Biochemist: The target is a PAS domain-containing protein from Azospirillaceae.

Target sequence: MRLLHDYWDILRGDRAFPNSSEIEVVDLPVSPGGVMLVDVAPNQMAFTLHWVGTDYVLWLRRDSTGLQLEDLPPSPNTVPFAQMLRRSADNGLPQTRSLPAVPSMTIPAAELVVLPLGGLDGKVARLLVGCAFDRKRRGLQVVG

Starting minibinder: MSPEKRRKWTKKMYQLIGAVKYHYNRWQRLKKEGAPEDDIWIAEEKTISATKQLIYLINKLLAN

The predicted pose of the binder on its target:
Amino acid sequence: MRLLHDYWDILRGDRAFPNSSEIEVVDLPVSPGGVMLVDVAPNQMAFTLHWVGTDYVLWLRRDSTGLQLEDLPPSPNTVPFAQMLRRSADNGLPQTRSLPAVPSMTIPAAELVVLPLGGLDGKVARLLVGCAFDRKRRGLQVVG
Amino acid sequence: MSPEKRRKWTKKMYQLIGAVKYHYNRWQRLKKEGAPEDDIWIAEEKTISATKQLIYLINKLLAN
């Protein structure tokens, strides 16, 4: 996830964050499977998972594209994930966190980064999320 | 969009077509083999996810 953070940091330059119009998933220096785009409602109270890479299916236990954050099934991961999104939207700063595996649910460990993107009014309007899942390094080799 | 960007995005589109085919075929195979329900369900969900990614990219290409 360092490559994604570095890309974002170069793109923003001296600004707090890039505008969301400057980011396209296919242009990112990482696999799209580990990428998520989250839309932030204008009041910054609601989050919609606009685009969710396929690597997140095992971590979230379903395809989550199009869902609102509150529609995700509760798990040990959904609370800290929601906290990361809210913090980044509120303070306009990157958030980085490692989350442990949940073996009882076959959920891999994850290294997450959340990167804010601006809208037309200069507030955070979108969040660029990247994740490295430990599953890839522990012998699970099937990737779409 | 520039011709270079269109070539890059088109290449990504073909990669996603391959991913959809891969996950779909895996899903069908797991059903035939009587794999655990969790594995079958995850393969189905990955097929849906890859399909949505492909549709997203196609729409971006058509808009440009």
């Amino acid at each position: 996830m360092r490559l994604l953070h570095d890309y974002w940091d170069i793109l923003r330059g001296d600004r707090a964050f890039p505008n969301s119009s400057e980011i396209e998933v296919v242009d990112l220096p990482v696999s799209p499977g580990g990428v998520m785009l989250v839309d932030v409602a204008p009041n910054q109270m609601a989050f919609t998972l606009h685009w969710v890479g396929t690597d997140y299916v095992l971590w979230l236990r379903r395809d989550s594209t199009g869902l609102q954050l509150e529609d995700l099934p509760p798990s040990p991961n959904t609370v800290p994930f929601a906290q990361m999104l809210r913090r980044s939207a509120d303070n306009g700063l990157p958030q980085t966190r490692s989350l442990p595996a949940v073996p009882s649910m076959t959920i891999p460990a994850a290294e997450l980064v959340v990167l804010p993107l601006g809208g037309l009014d200069g507030k955070v309007a979108r969040l660029l999320v990247g994740c490295a899942f430990d599953r890839k390094r522990r012998g699970l080799q099937v990737v779409g | 969009m520039s011709p270079e960007k269109r070539r890059k995005w088109t290449k990504k589109m073909y990669q996603l077509i391959g991913a959809v085919k891969y996950h779909y075929n895996r899903w069908q195979r797991l059903k035939k083999e009587g794999a655990p329900e969790d594995d079958i369900w995850i393969a189905e969900e990955k097929t849906i996810s890859a399909t949505k990614q492909l549709i997203y990219l196609i729409n971006k290409l058509l808009a440009n």

Structural biologist: Every structure and binding outcome here is computed, not measured.

Biochemist: The starting design is our template, and its Gln53 lies against target Trp51 and hydrogen-bonds to target Thr54. For binding, is Q53V an upgrade or a downgrade?

Structural biologist: A large predicted downgrade, with no reliable placement on the target. Valine's side chain cannot hydrogen-bond, and its branching suits helices poorly; both may contribute.

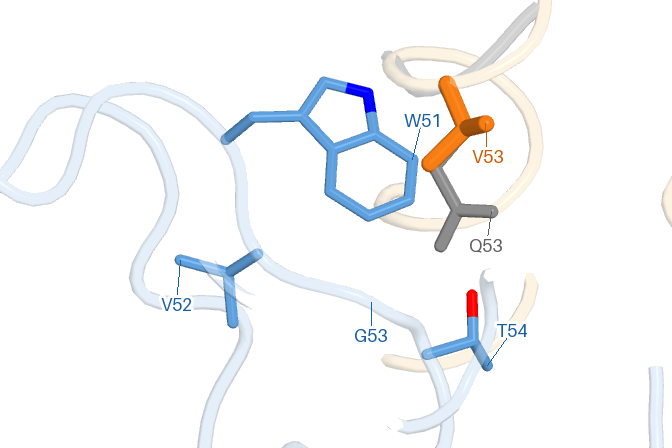
Q53V overlaid on the template's pose, with the old side chain gray, the new one orange, and target residues, including Trp51 and Thr54, blue. Each close-up shows one of several predicted models, with close polar atoms joined by dashes; a bond that most other predictions lack is treated as absent in the text.

Biochemist: Binder Tyr22 touches target Val142, and binder Lys60 forms a salt bridge with target Glu24. Rate Y22F with K60D: helps, hurts, or neutral?

Structural biologist: Hurts predicted binding, and the pose becomes uncertain. Aspartate could repel target Glu24, but I can't separate that from losing the tyrosine hydroxyl.

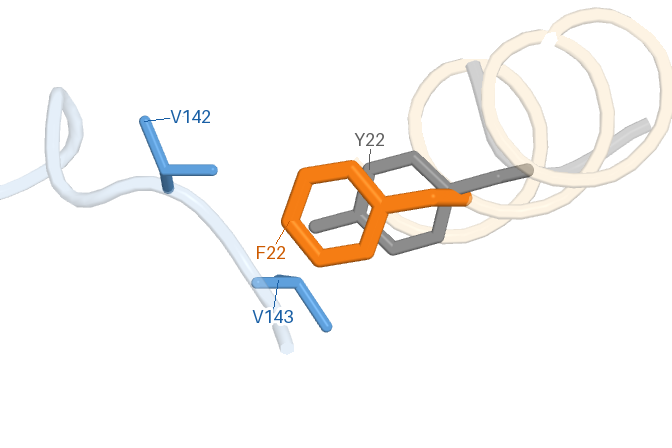
Y22F beside target Val142 and Val143.

Biochemist: Binder Ile42 rests on target Val57, Leu58 and Arg61. Binder Lys52 pairs with target Asp63 and hydrogen-bonds to the target backbone at Thr65. I42M with K52Q: keep or toss?

Structural biologist: Toss; predicted binding is far worse, and no convincing complex emerges. Reshaping a hydrophobic contact or removing a salt bridge could each be responsible.

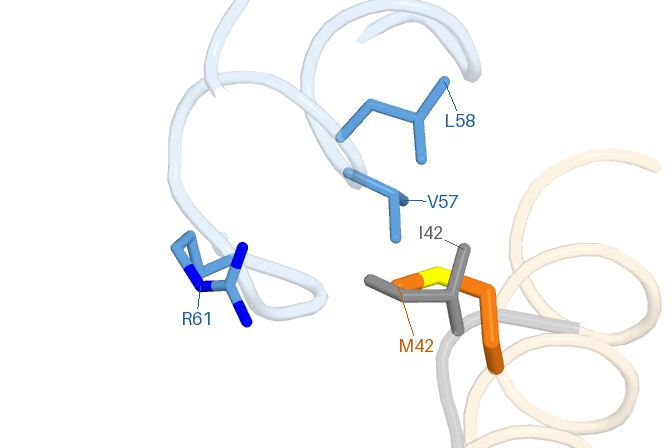
I42M beside target Val57, Leu58 and Arg61.

Biochemist: Binder Glu45 lies along target Arg62 and hydrogen-bonds to the backbone of target Asp63. Should I expect E45Y to leave binding intact, or change it?

Structural biologist: Expect a change for the worse. The binder's placement is unreliable, so I can only suggest that the ring is too bulky to preserve that backbone bond.

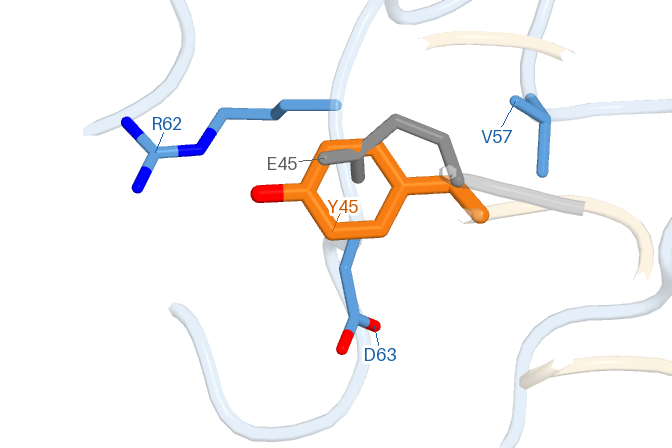
E45Y near target Arg62 and Asp63.

Biochemist: Binder Ser49 hydrogen-bonds to target Thr54 and touches target Asp63. Is S49A an upgrade or a downgrade?

Structural biologist: A predicted downgrade, without a trustworthy pose. Alanine suits helices well, so the missing hydroxyl is the likely cost.

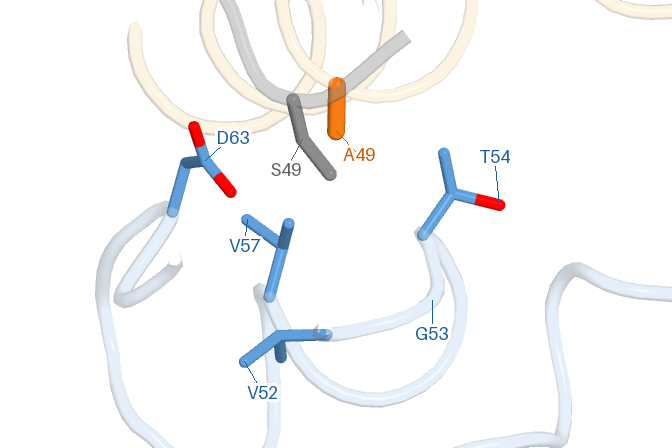
S49A near target Thr54 and Asp63.

Biochemist: Back to binder Ile42, on target Val57, Leu58 and Arg61. How would you rate I42R?

Structural biologist: It hurts badly in the prediction, which settles on no clear binding mode. Putting a positive charge on a hydrophobic patch, next to target Arg61, is probably doubly unfavorable.

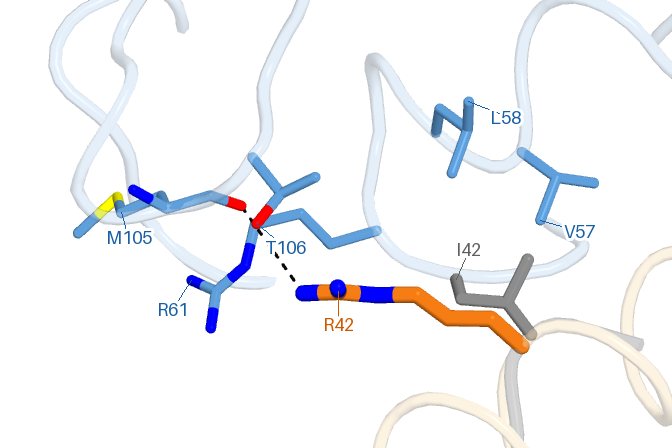
I42R with target Val57, Leu58, Arg61, Met105 and Thr106.

Biochemist: E45Q turns the binder's acid into an amide where it meets target Arg62 and the Asp63 backbone. Keep or toss?

Structural biologist: Keep; predicted binding improves greatly, and this design becomes the template. Gln45 makes the same contacts, so those alone don't explain it. It may relieve repulsion from target Asp63 while preserving a shape that tyrosine, also uncharged, lacks.

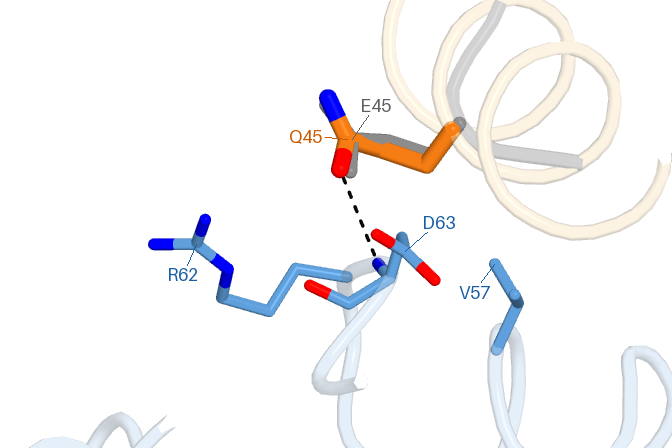
E45Q near target Arg62 and Asp63.

Biochemist: Should Q53T leave binding intact, given that binder Gln53 touches target Trp51 and hydrogen-bonds to target Thr54?

Structural biologist: Expect it to get much worse. Thr53 still meets the tryptophan but loses the hydrogen bond, perhaps because its hydroxyl cannot reach. New contacts don't compensate: binder Lys12 with target Val26, binder Tyr22 with target Val142, and the binder's Ala50 backbone with target Thr54.

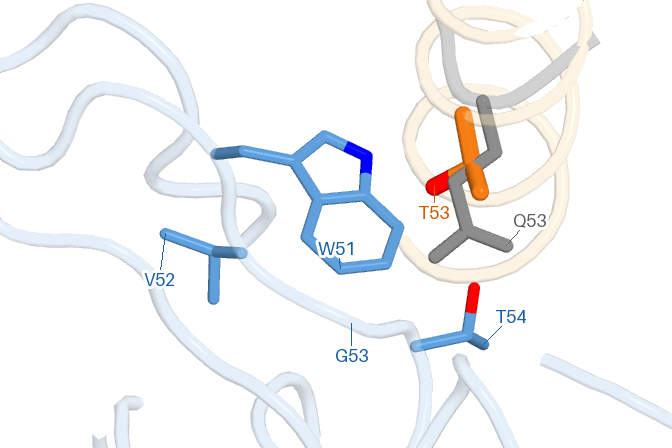
Q53T beside target Trp51 through Thr54.

Biochemist: S49F replaces the binder serine that sits against target Thr54 and Asp63. Upgrade or downgrade?

Structural biologist: A steep predicted downgrade, leaving no dependable pose. Like alanine, phenylalanine gives up the hydrogen bond, and it probably also crowds a closely fitted spot.

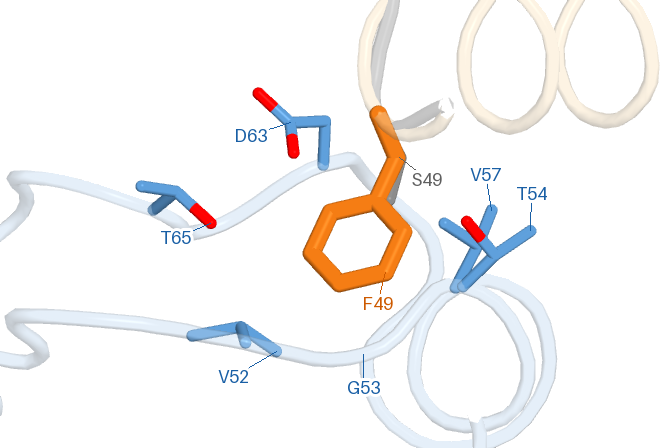
S49F overlaid on the template's pose, near target Thr54, Val57 and Asp63.

Biochemist: Binder Lys46 leans on target Thr54 and Val57. Does K46F help, hurt, or neither?

Structural biologist: Neither, as modelled, so the template stands. Phe46 keeps both contacts and adds target Leu58, while binder Lys12 picks up target Val26. Lysine's hydrocarbon stem may already supply enough packing.

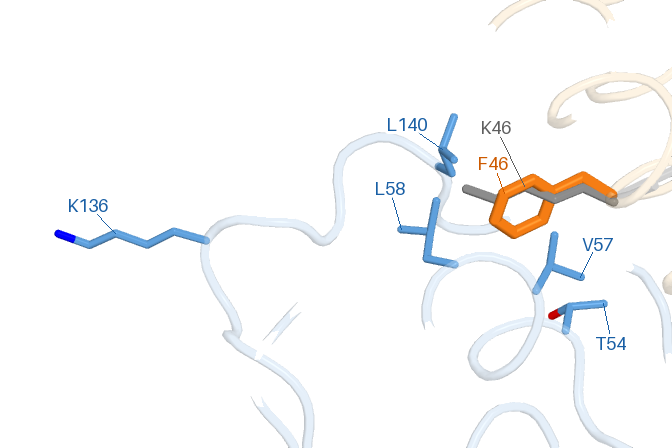
K46F with target Thr54, Val57 and Leu58.

Biochemist: Binder Trp9 covers target Glu24, Val26 and Asp27, hydrogen-bonding to the last. W9L: keep or toss?

Structural biologist: Toss; computed binding worsens. Leu9 reaches only target Val26, suggesting that the broad indole ring provides useful coverage.

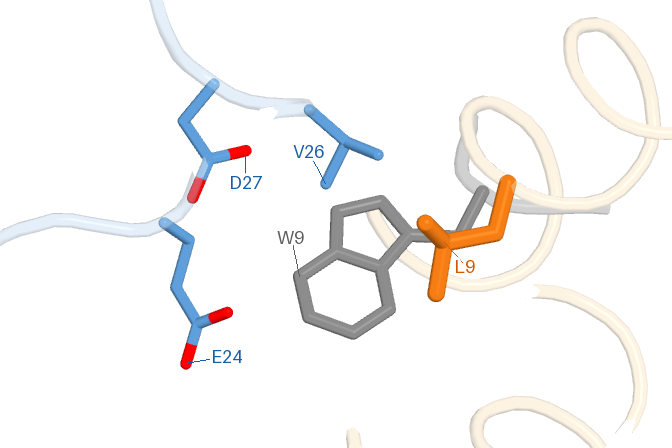
W9L beside target Glu24, Val26 and Asp27.

Biochemist: Binder Trp41 hydrogen-bonds to the backbone of target Arg61. Would W41Q leave binding intact, or change it?

Structural biologist: The predicted change is for the worse. Gln41 only grazes that arginine, although the binder's Ala50 backbone gains a bond to target Thr54. A flexible amide may substitute poorly for a large, rigid ring.

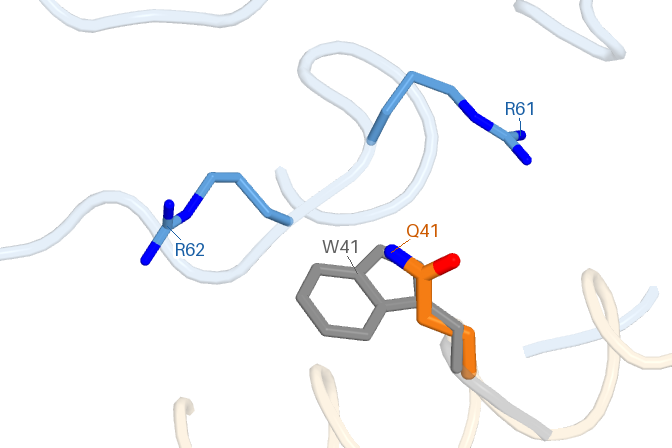
W41Q beside target Arg61 and Arg62.

Biochemist: Binder Lys46 contacts target Thr54 and Val57, and binder Gln53 contacts target Trp51 and Thr54. Is K46L with Q53N an upgrade or a downgrade?

Structural biologist: A predicted upgrade, and the new template. Leu46 rests on target Val57. Asn53 retains glutamine's contacts and adds hydrogen bonds to the target backbone at Val52 and Thr54. Elsewhere, binder Ala19 meets target Val143, while binder Trp41 and Lys52 lose their bonds to the target backbone. The shorter amide may fit better, but this design alone can't assign credit.

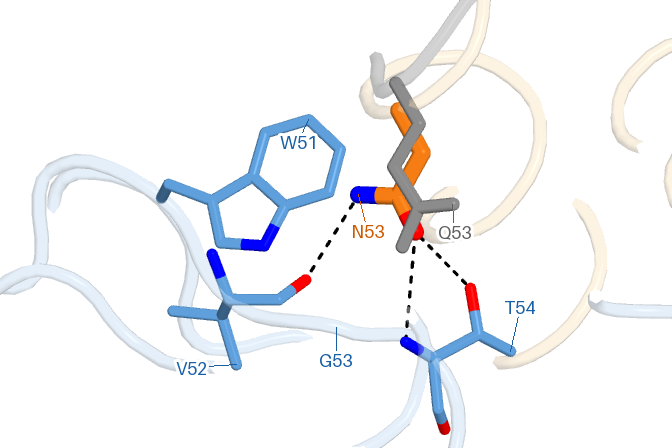
Q53N beside target Trp51, Val52 and Thr54.

Biochemist: Binder Ala19 touches target Val143, and binder Gln45 meets target Arg62 and the Asp63 backbone. How do you rate A19I with Q45I?

Structural biologist: It hurts predicted binding severely. Ile19 only brushes target Val142 and Val143. Ile45 contacts target Val57, Arg62 and Asp63 without the hydrogen bond. Binder Ile48 and Ser49 lose their packing against target Asp63, though binder Lys12 gains a bond to the target's Leu28 backbone. Either substitution could be unseating the binder.

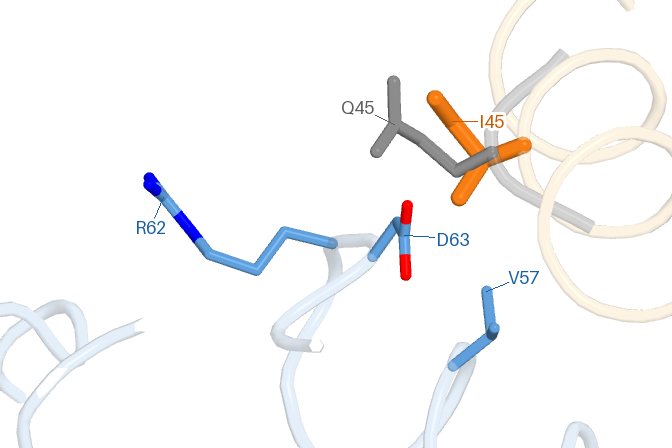
Q45I with target Val57, Arg62 and Asp63.

Biochemist: L46K restores lysine where binder Leu46 touches target Val57. Keep or toss?

Structural biologist: Either; predicted binding is about the same, and the template retains leucine. Lys46 touches the same valine. Binder Trp41 and Ser49 gain bonds to the target backbone at Arg61 and Val52, respectively, and binder Ala19 leaves target Val143. Since leucine is dispensable, Q53N probably accounts for the pair's gain.

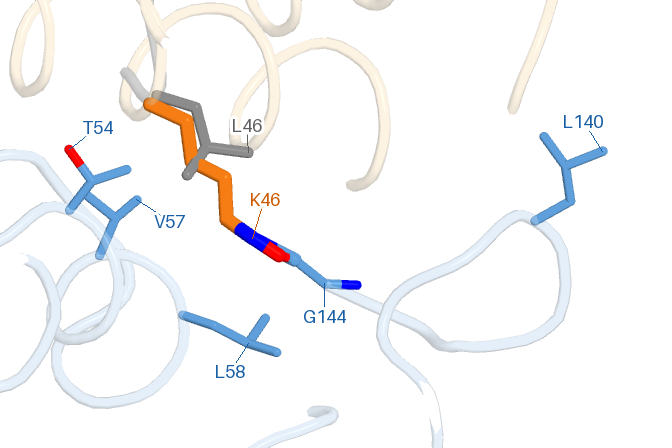
L46K near target Thr54, Val57 and Leu58.

Biochemist: Binder Leu57 sits against target Val26. Should I expect L57T to change binding?

Structural biologist: Expect a change for the better; this becomes the template. Thr57 itself just skims target Trp51. Binder Lys5 and Lys8 gain packing against target Asp27 and Val26, respectively, and binder Trp41 regains its backbone bond, while binder Trp9 loses target Asp27. A smaller residue may let the first helix resettle, but the contacts offer no clear explanation.

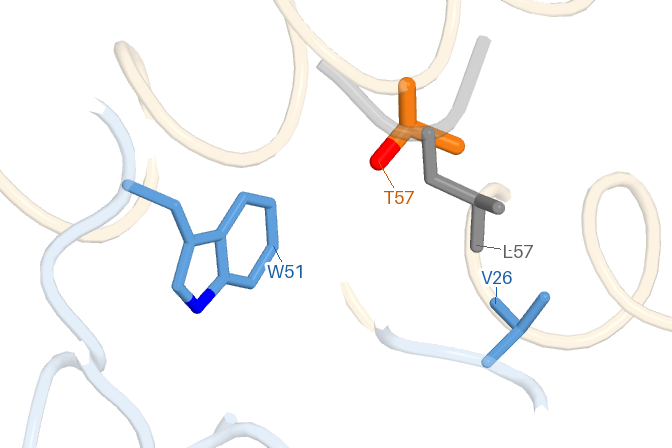
L57T with target Val26 and Trp51.

Biochemist: Binder Lys60 pairs with target Glu24. Is K60R an upgrade or a downgrade?

Structural biologist: Neither; a sideways move in the prediction, so lysine stays. Arginine forms the same salt bridge, suggesting that either positive side chain serves.

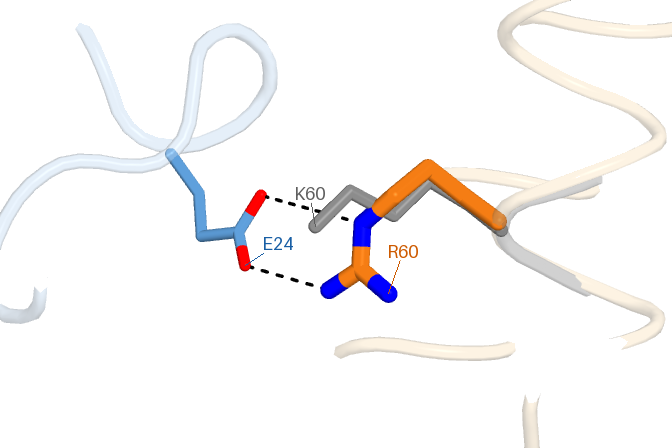
K60R beside target Glu24.

Biochemist: Binder Lys12 lies across target Val26 and Pro32. Rate K12L: helps, hurts, or neutral?

Structural biologist: Predicted neutral, and it isn't carried forward. Leu12 touches both residues, so nonpolar contact probably matters more than charge here. Target Glu24 trades binder Lys60 for binder Lys5 and Trp9, and binder Ala19 loses target Val143.

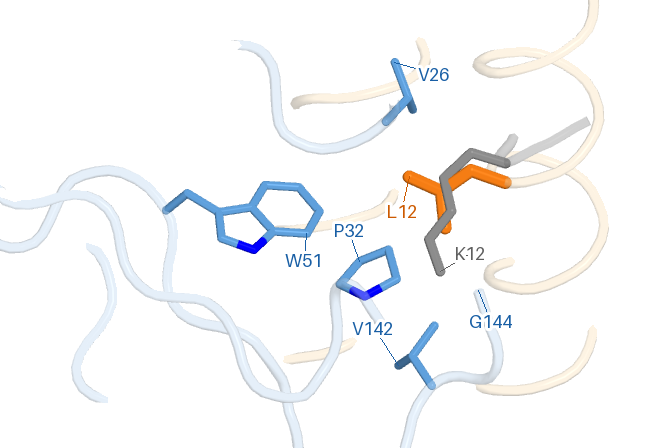
K12L near target Val26 and Pro32.

Biochemist: L46N replaces the binder leucine resting on target Val57. Keep or toss?

Structural biologist: Toss; modelled binding worsens. Asn46 touches target Thr54 and Val57, and binder Ile42 gains target Leu58, so lost contacts don't explain it. Asparagine may offer too little nonpolar surface compared with leucine, phenylalanine or lysine's stem.

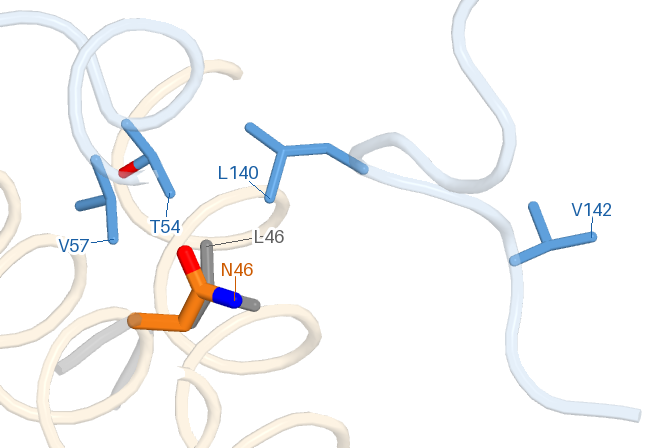
L46N near target Thr54 and Val57.

Biochemist: Which design comes out best overall?

Structural biologist: The template carrying E45Q, K46L, Q53N and L57T. It has a confidently modelled interface and is predicted to bind far better than the start.

Final sequence: MSPEKRRKWTKKMYQLIGAVKYHYNRWQRLKKEGAPEDDIWIAEQLTISATKNLIYTINKLLAN

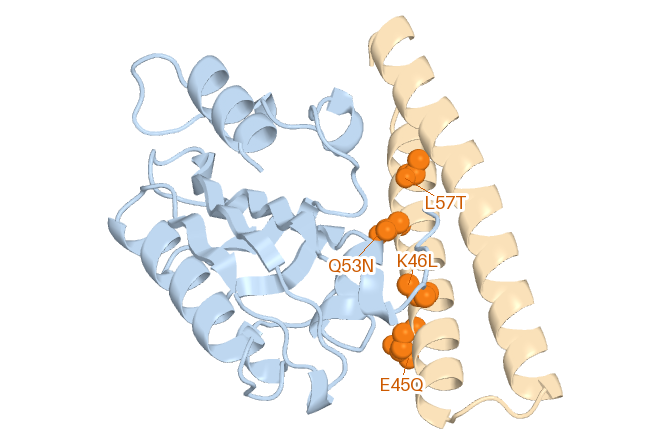
The final complex, with the target pale blue, the binder pale orange, and side chains that differ from the start as orange spheres.

Biochemist: What does this target want from a binder?

Structural biologist: The predictions favor closely fitted, uncharged polar side chains along the binder's second helix: Gln45 for the backbone of target Asp63, Ser49 for target Thr54, and Asn53 for the target stretch from Trp51 to Thr54. Around them, they favor binder Trp41 and Ile42 near target Arg61, some nonpolar surface at binder position 46 against target Val57, and threonine over leucine at 57. On the first helix, they prefer tryptophan to leucine at 9, over target Val26.

The best model also pairs binder Lys5 and Lys8 with target Asp27, binder Asp38 with target Arg61, and binder Lys52 with target Asp63, though no design isolates their worth. Binder position 12 accepts lysine or leucine, and 60 accepts lysine or arginine.

In the binder, the predictions argue against glutamate or tyrosine at 45, removing the hydroxyl or adding a ring at 49, valine or threonine at 53, arginine at 42, and asparagine at 46.